# Mutating a minibinder against I-ApeII

The target was the homing endonuclease I-ApeII from Aeropyrum pernix.

Target sequence: MDQCLLEGYVAGIIDAEASLSVSIKIQEDLRCRVRVDPVFSITQDSKDVLNVVKNYFGCGRLMPKPGQEHLTLYVVDRLEALADCLIPKLDRLPLIVKKRGFEMFREIVLTLTRMKYRRVECCVIRDLVLKSYSLSSLNKKSKRKRSLEEILKIIPCDKAVEPPGER

Starting binder: DALAALIVAYFDGGNYERAEALFYRLVDDEDPDPDVVRFLFDYFRRQGGPRSRYYYQRLRRIFYYYDPQ

Every structure and binding outcome here was computed, and none was measured.

## Candidate 1

The binder received R38->K, I62->V and F63->Y. R38 had rested on target Y117, I62 on R119, and F63 along Y117, R118 and R119. What these mutations did, basically, was leave predicted binding as it was, so the starting design remained the parent. All three replacements kept the old contacts, probably because each resembled its predecessor.

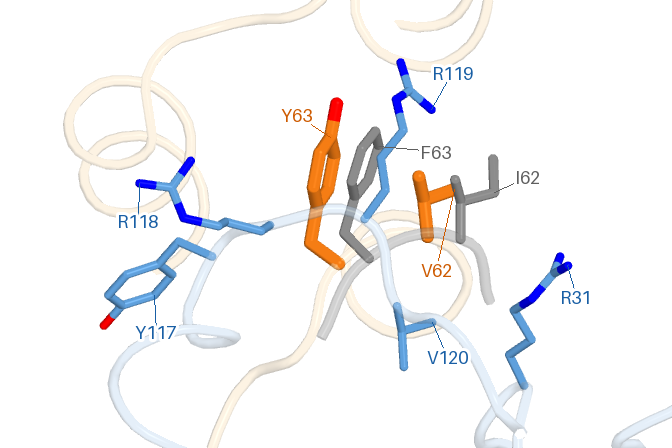
F63->Y and I62->V near target Y117 to V120, with old side chains gray, new ones orange and target residues blue. The close-ups each come from a single predicted structure, whose polar contacts are dashed; the text counts only contacts that most of the models share.

## Candidate 2

The mutations were R25->E, Y64->G and Y66->N. R25 had no steady partner. Y64 had touched target L112 and M115 and formed backbone hydrogen bonds with Y117 and R118, while Y66 lay against target D37, R78 and L79.

The predicted consequence was greatly weakened binding. The binder could not be placed reliably, so lost aromatic packing is only a plausible explanation.

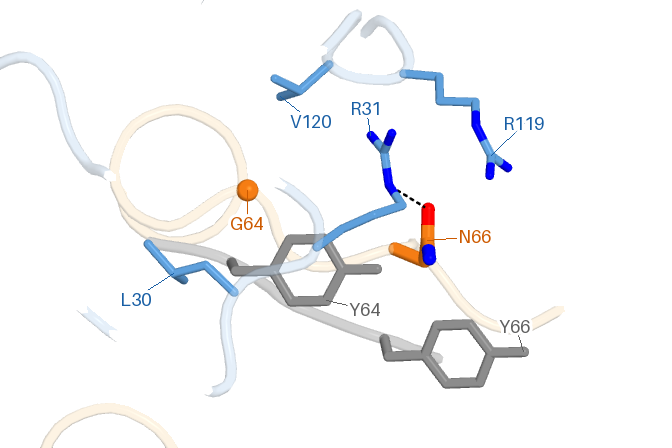
Y64->G and Y66->N, with the old binder overlaid on the new pose near target L30, R31, R119 and V120.

## Candidate 3

This candidate combined I62->D, F63->Y and Y64->P, in the segment running along target Y117 to V120. Carrying them, the binder was predicted to be slightly stronger, and it became the parent.

The pose shifted. D62 formed a salt bridge with target R31, and Y63 kept the old ring's contacts. Proline has no backbone NH to donate, and P64 gave up the pairing with target Y117 and R118, instead touching L30 and V120 and hydrogen-bonding to R35. The new contacts may have narrowly outweighed that loss.

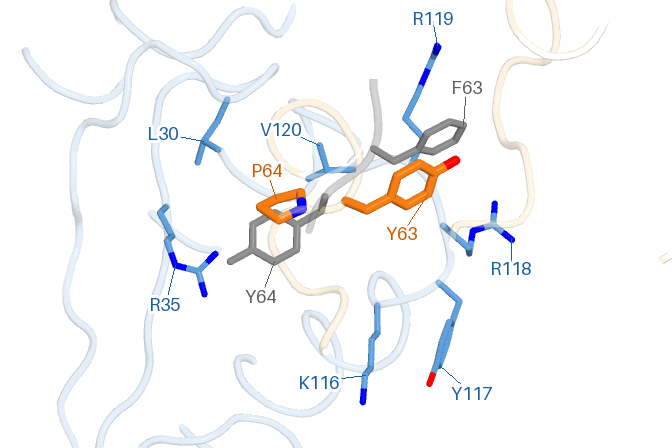
Y64->P and F63->Y, with the old binder overlaid on the new pose near target L30, R35 and Y117 to V120.

## Candidate 4

Next came Y24->W, R61->Y and P64->N. Y24 had no steady contact, R61 sat against the similarly charged target R31, and P64 touched target L30 and V120. This form was predicted to grip about as tightly as the parent, which was kept.

Y61 met target L30, R35 and D37, and N64 bonded to the backbone of target M115, Y117 and R118. W24 found no partner. Contacts lost as the binder moved may have cancelled the gains.

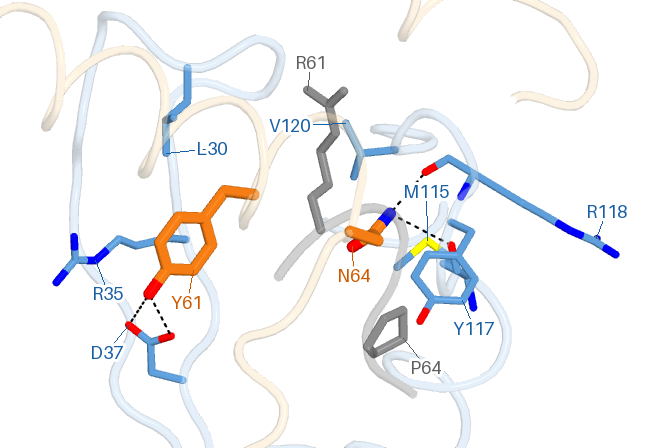
P64->N and R61->Y, with the old binder overlaid on the new pose near target L30, D37, M115 and Y117.

## Candidate 5

Here R61->Y and P64->N, beside target R31 and V120 respectively, were joined by P68->D, at a position with no steady contact. Against the parent, the trio likely tied on binding and was not adopted.

N64 paired with the backbone of target Y117 and R118. D68 formed a salt bridge with target K116 but also approached the negative E80, perhaps offsetting that attraction.

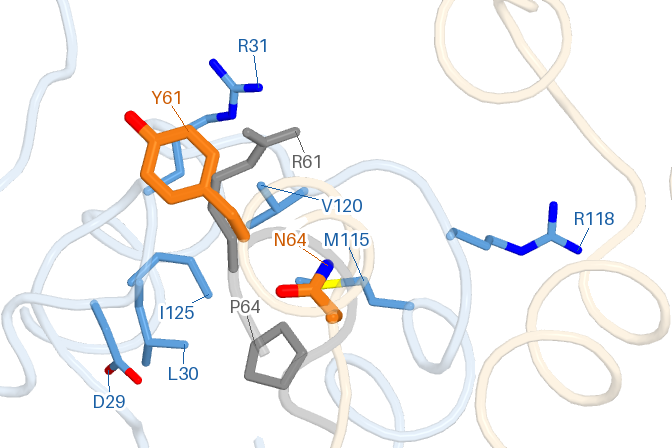
P64->N and R61->Y near target L30, R31, M115 and R118.

## Candidate 6

Y24->W and R61->Y were combined with D62->V. Y24 had been free of steady contacts, while R61 and D62 both met target R31. This variant's predicted engagement with the target faded.

W24 reached target P164, and Y61 lay on target L30 and R31. V62 kept the backbone bond to target V120 but could not form the R31 salt bridge, which may have mattered in this parent.

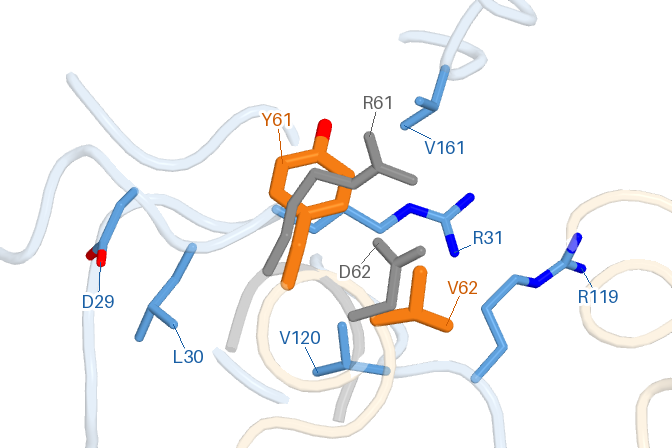
R61->Y and D62->V near target L30, R31, R119 and V120.

## Candidate 7

The mutations were D31->E, D62->I and Y63->F. All three old binder residues had touched target R119, and D62 also paired with target R31. What they did, basically, was reduce predicted binding.

Binder E31 gained a salt bridge to target R118, but the bridges from D62 to target R31 and from binder R60 to target D29 disappeared, apparently a poor exchange.

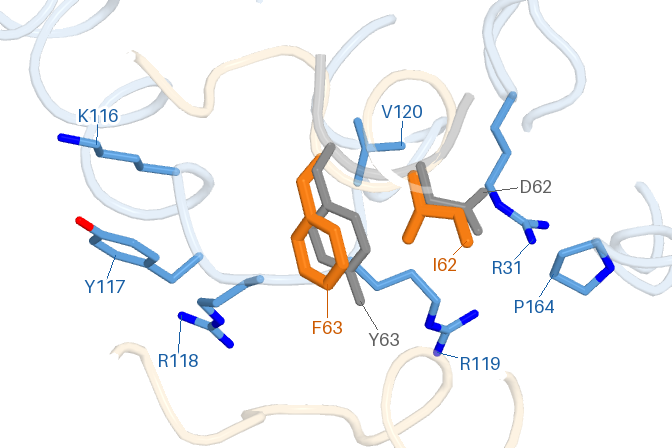
D62->I and Y63->F near target R31, Y117, R119 and P164.

## Candidate 8

This candidate carried R60->K, R61->F and Y63->Q. R60 had bonded to target Q27 and D29, R61 had met target R31, and Y63 had covered target Y117 to R119. The computed consequence was weakened binding.

F61 spread across target D29 to R31 and V161 to P164. However, K60 only grazed target L30, and Q63 no longer reached R119. Those losses probably outweighed the new ring's packing.

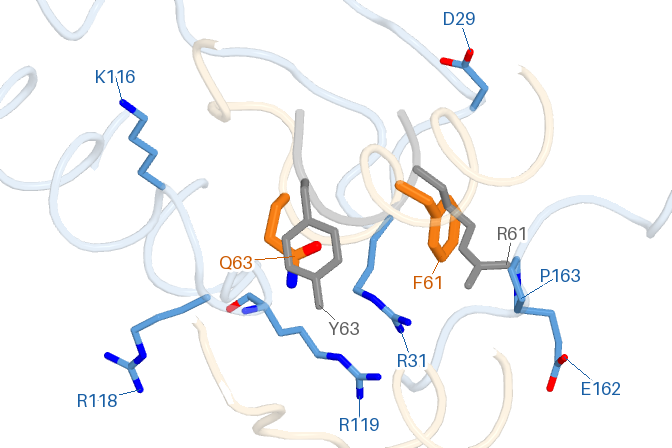
R61->F and Y63->Q near target D29, R31, R119 and P163.

## Candidate 9

P34->E, D62->E and P64->Y changed residues that had touched target Y117, R31 and L30, respectively. Carrying them, the binder was probably weaker than the parent in the modelled complex.

In a shifted pose, E34 paired with target R118, and Y64 returned to target L112 and M115. The longer E62 formed its salt bridge with target R119 instead of R31, suggesting that keeping a charge need not keep its role.

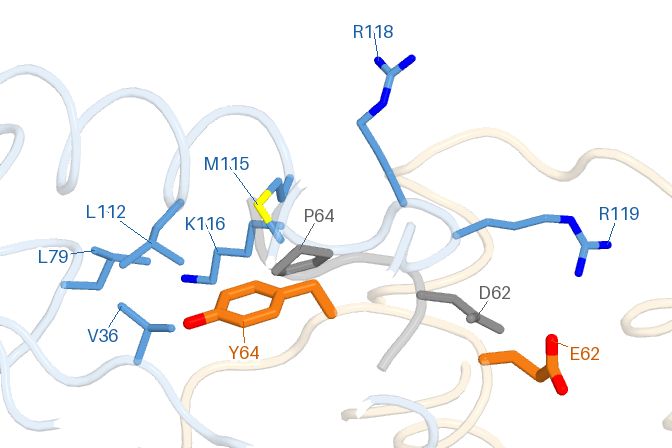
P64->Y and D62->E, with the old binder overlaid on the new pose near target L112, M115 and R119.

## Candidate 10

Next were E20->R, D62->E and Y63->F. E20 had no steady partner, D62 paired with target R31, and Y63 lay along target Y117 to R119. This form was predicted to grip less tightly.

R20 stayed unengaged, F63 kept the ring contacts, and E62 again paired with target R119. Losing the bridge to R31 or the tyrosine hydroxyl could have been responsible.

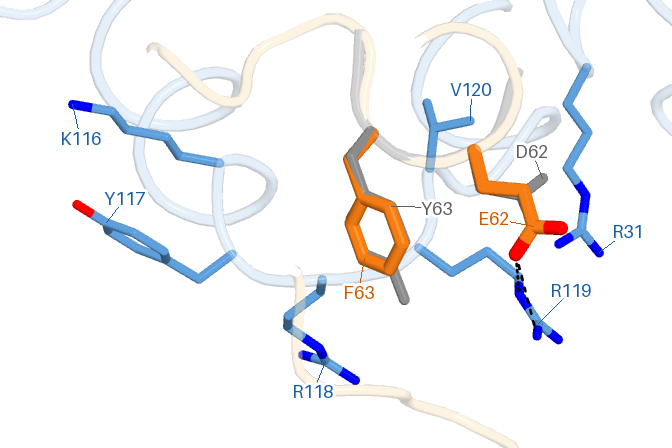
D62->E and Y63->F near target R31 and Y117 to V120.

## Candidate 11

R61->Y and D62->Y replaced two neighbors of target R31, and P64->G removed a ring touching target L30 and V120. Against the parent, this set likely tied on binding, and the parent stayed.

The binder shifted, with Y61 against target D29 to R31, and Y62 and G64 making backbone bonds to target V120 and R118, respectively. The R31 salt bridge thus seemed dispensable when neighboring positions changed too.

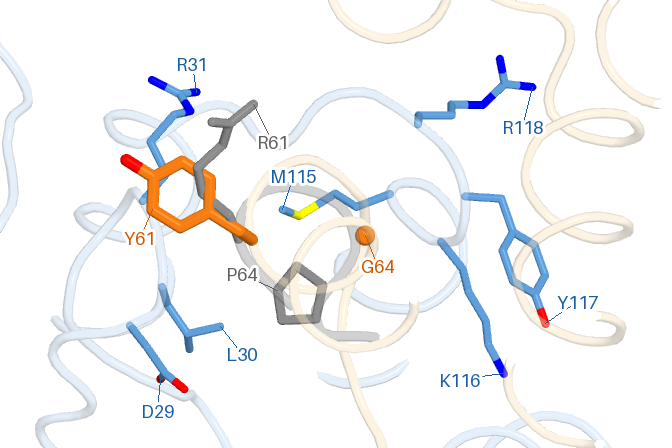
R61->Y and P64->G near target D29, L30, R31 and R118.

## Candidate 12

The mutations were E20->N, Y24->W and R61->Y. Of the old residues, only R61 had a steady partner, target R31. This variant's predicted engagement intensified, and it became the parent.

The repositioned binder met the target's C-terminal tail. Y61 lay between target D29 to R31 and P163 and P164, while W24 rested on R167, which N20 only brushed. Binder D28 also formed a salt bridge with R167. Aromatic rings pack well against proline and arginine, which may explain the gain. Candidate 6 had the same rings, so keeping D62, adding N20, or both apparently mattered.

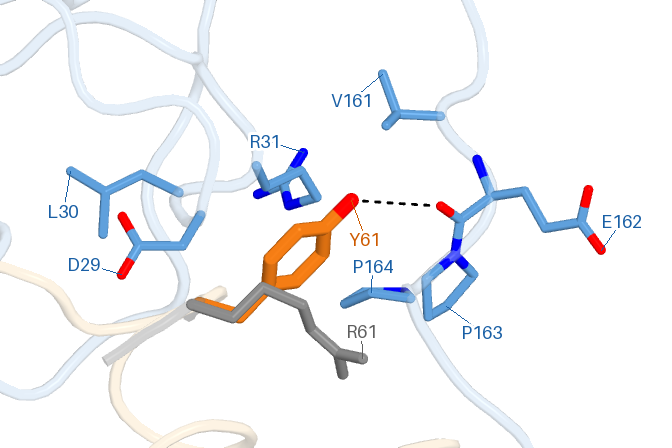
R61->Y near target D29 to R31 and V161 to P164.

## Candidate 13

The new parent received D62->V, P64->N and P68->D. D62 had formed salt bridges with target R31 and R119, P64 had touched target L30 and V120, and P68 had grazed target R78. What these mutations did, basically, was boost predicted binding, and all were carried forward.

The pose moved again. N64 restored backbone pairing with target Y117 and R118, and its side chain bonded to the backbone of M115 and R118. V62 rested on target R119, and D68 paired with target K116. N64 and D68 had only tied in candidate 5, so any benefit probably depended on the surrounding residues.

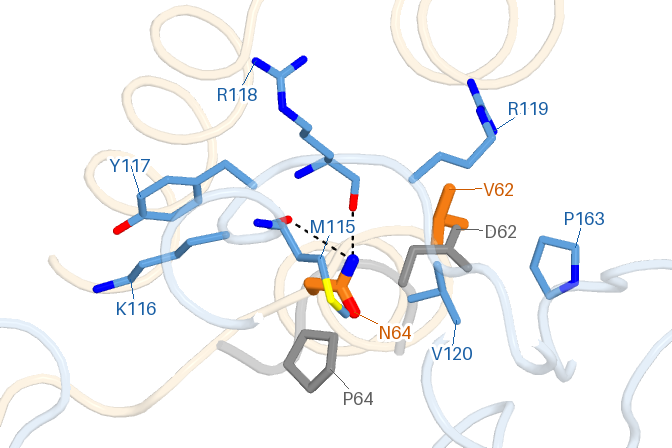
P64->N and D62->V near target M115 to V120.

## Candidate 14

W24->Y, Y61->R and N64->P restored earlier residues. W24 and Y61 had held the target's tail, and N64 the backbone around target R118. The predicted consequence was sharply weakened binding.

Y24 had no steady contact, R61 stayed by target D29 to R31 without reaching the tail, and P64 returned to target L30, R35 and V120. Loosening two regions together likely explains the size of the drop.

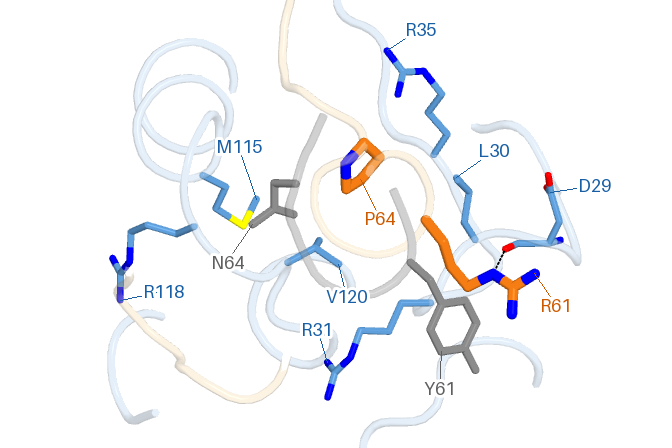
Y61->R and N64->P near target L30, R31, R35 and V120.

## Candidate 15

This candidate carried N20->R, W24->Y and Y63->F. N20 had brushed target R167, W24 had spanned P163 and R167, and Y63 had lined target Y117 to R119. With these, the binder was expected to be weaker than the parent.

R20 bonded to target R167 and F63 kept its packing, but Y24 missed P163, and binder Y61 lost target V161 and E162. The smaller ring at 24 may have supported the tail less well.

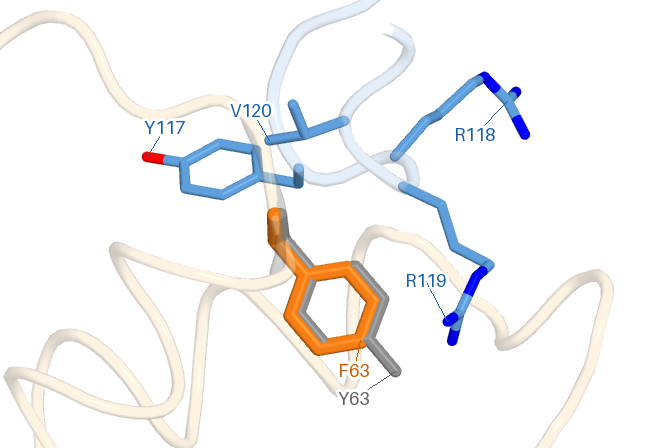
Y63->F beside target Y117 to V120.

## Candidate 16

The mutations were V27->L, Y61->R and N64->G. V27's backbone had bonded to target R119, Y61 had contacted target L30, R31 and the tail, and N64 had bonded to target M115, Y117 and R118. This form was predicted to grip far less tightly.

L27 kept its bond, but R61 lost the tail and G64 bonded only to target R35, making those two the likelier causes.

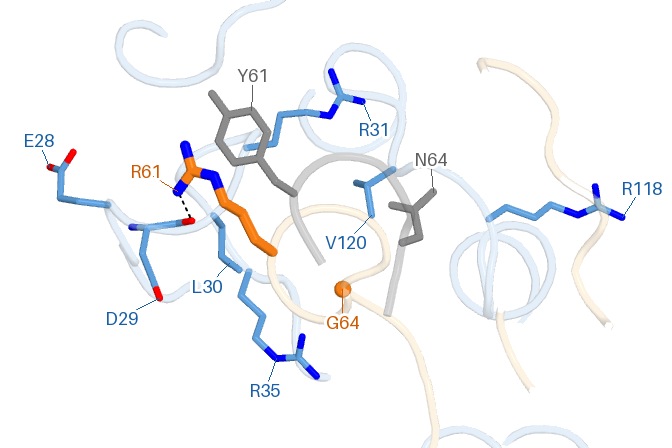
Y61->R and N64->G near target D29, L30, R35 and R118.

## Candidate 17

Here the binder received N20->R, E30->P and Y61->F. N20 and E30 had grazed target R167 and R119, respectively, and Y61 had hydrogen-bonded to target E162. Against the parent, the set likely tied on binding and was not kept.

F61 lost that hydrogen bond but preserved the packing, suggesting that the ring mattered more than its hydroxyl. New bonds from R20 to target E166 and R167 could also have compensated.

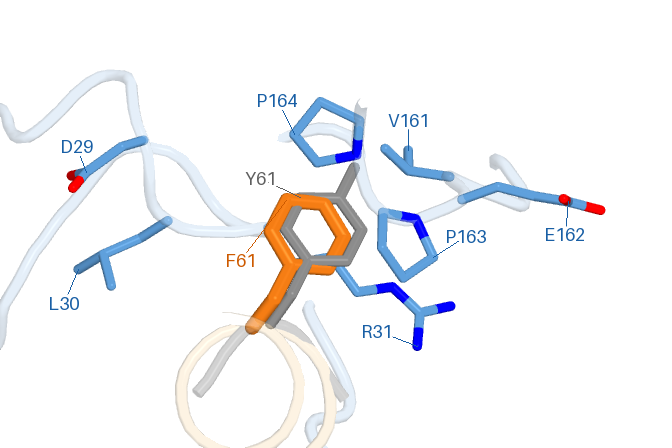
Y61->F near target L30, R31 and V161 to P164.

## Candidate 18

W24->Y and Y61->R replaced the rings on target P163, and N64->G removed the amide bonded to target M115 and R118. This variant's predicted engagement faded greatly.

Y24 and R61 did not hold the tail, G64 bonded to target R35, and binder D28, Y54 and R58 lost their bonds to the tail. Those polar contacts probably depended on the pose that the replaced residues supported.

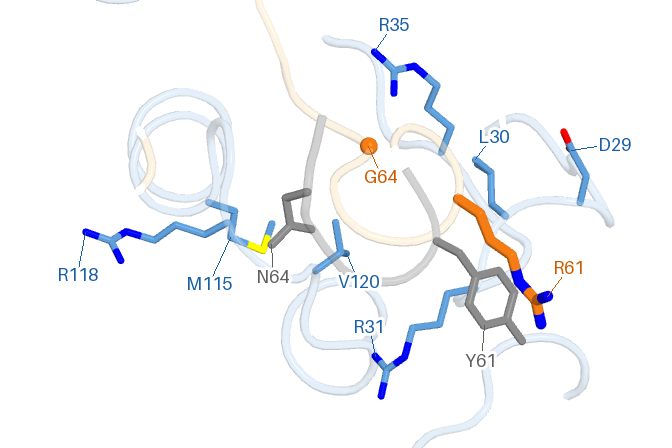
Y61->R and N64->G near target L30, R31, R35 and R118.

## What the target wants from a binder

The best design was candidate 13, predicted to bind far better than the start: DALAALIVAYFDGGNYERANALFWRLVDDEDPDPDVVRFLFDYFRRQGGPRSRYYYQRLRYVYNYYDDQ

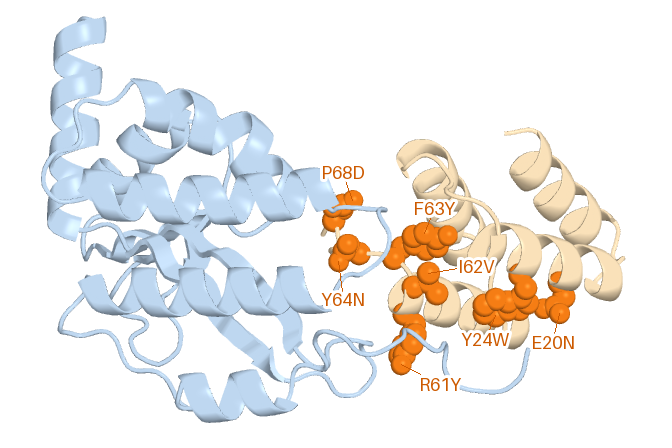
The final complex, with the target pale blue, the binder pale orange and side chains that differ from the start as orange spheres.

The predictions favored holding the target's M115 to V120 segment and its tail together, although mutations always came in groups, so individual roles remain inferences. Along that segment, they favored backbone pairing at binder positions 62 and 64, with asparagine at 64 adding side-chain hydrogen bonds and tyrosine at 63 lying alongside. Binder V37, R38, F41 and Y65 surrounded target Y117, while Y66 covered target L79 and L112, and D68 paired with target K116.

For the tail, they favored tryptophan at binder position 24 and tyrosine or phenylalanine at 61, supported by polar contacts from binder D28, Y54 and R58. Position 62 depended on context: aspartate suited designs with P64, whereas valine served alongside N64 and D68.

The combinations to avoid, by these predictions, were arginine at 61 with proline or glycine at 64 once the tail was engaged, and removal of the rings at 64 and 66 together. Every candidate that replaced Y63 also had weaker predicted binding.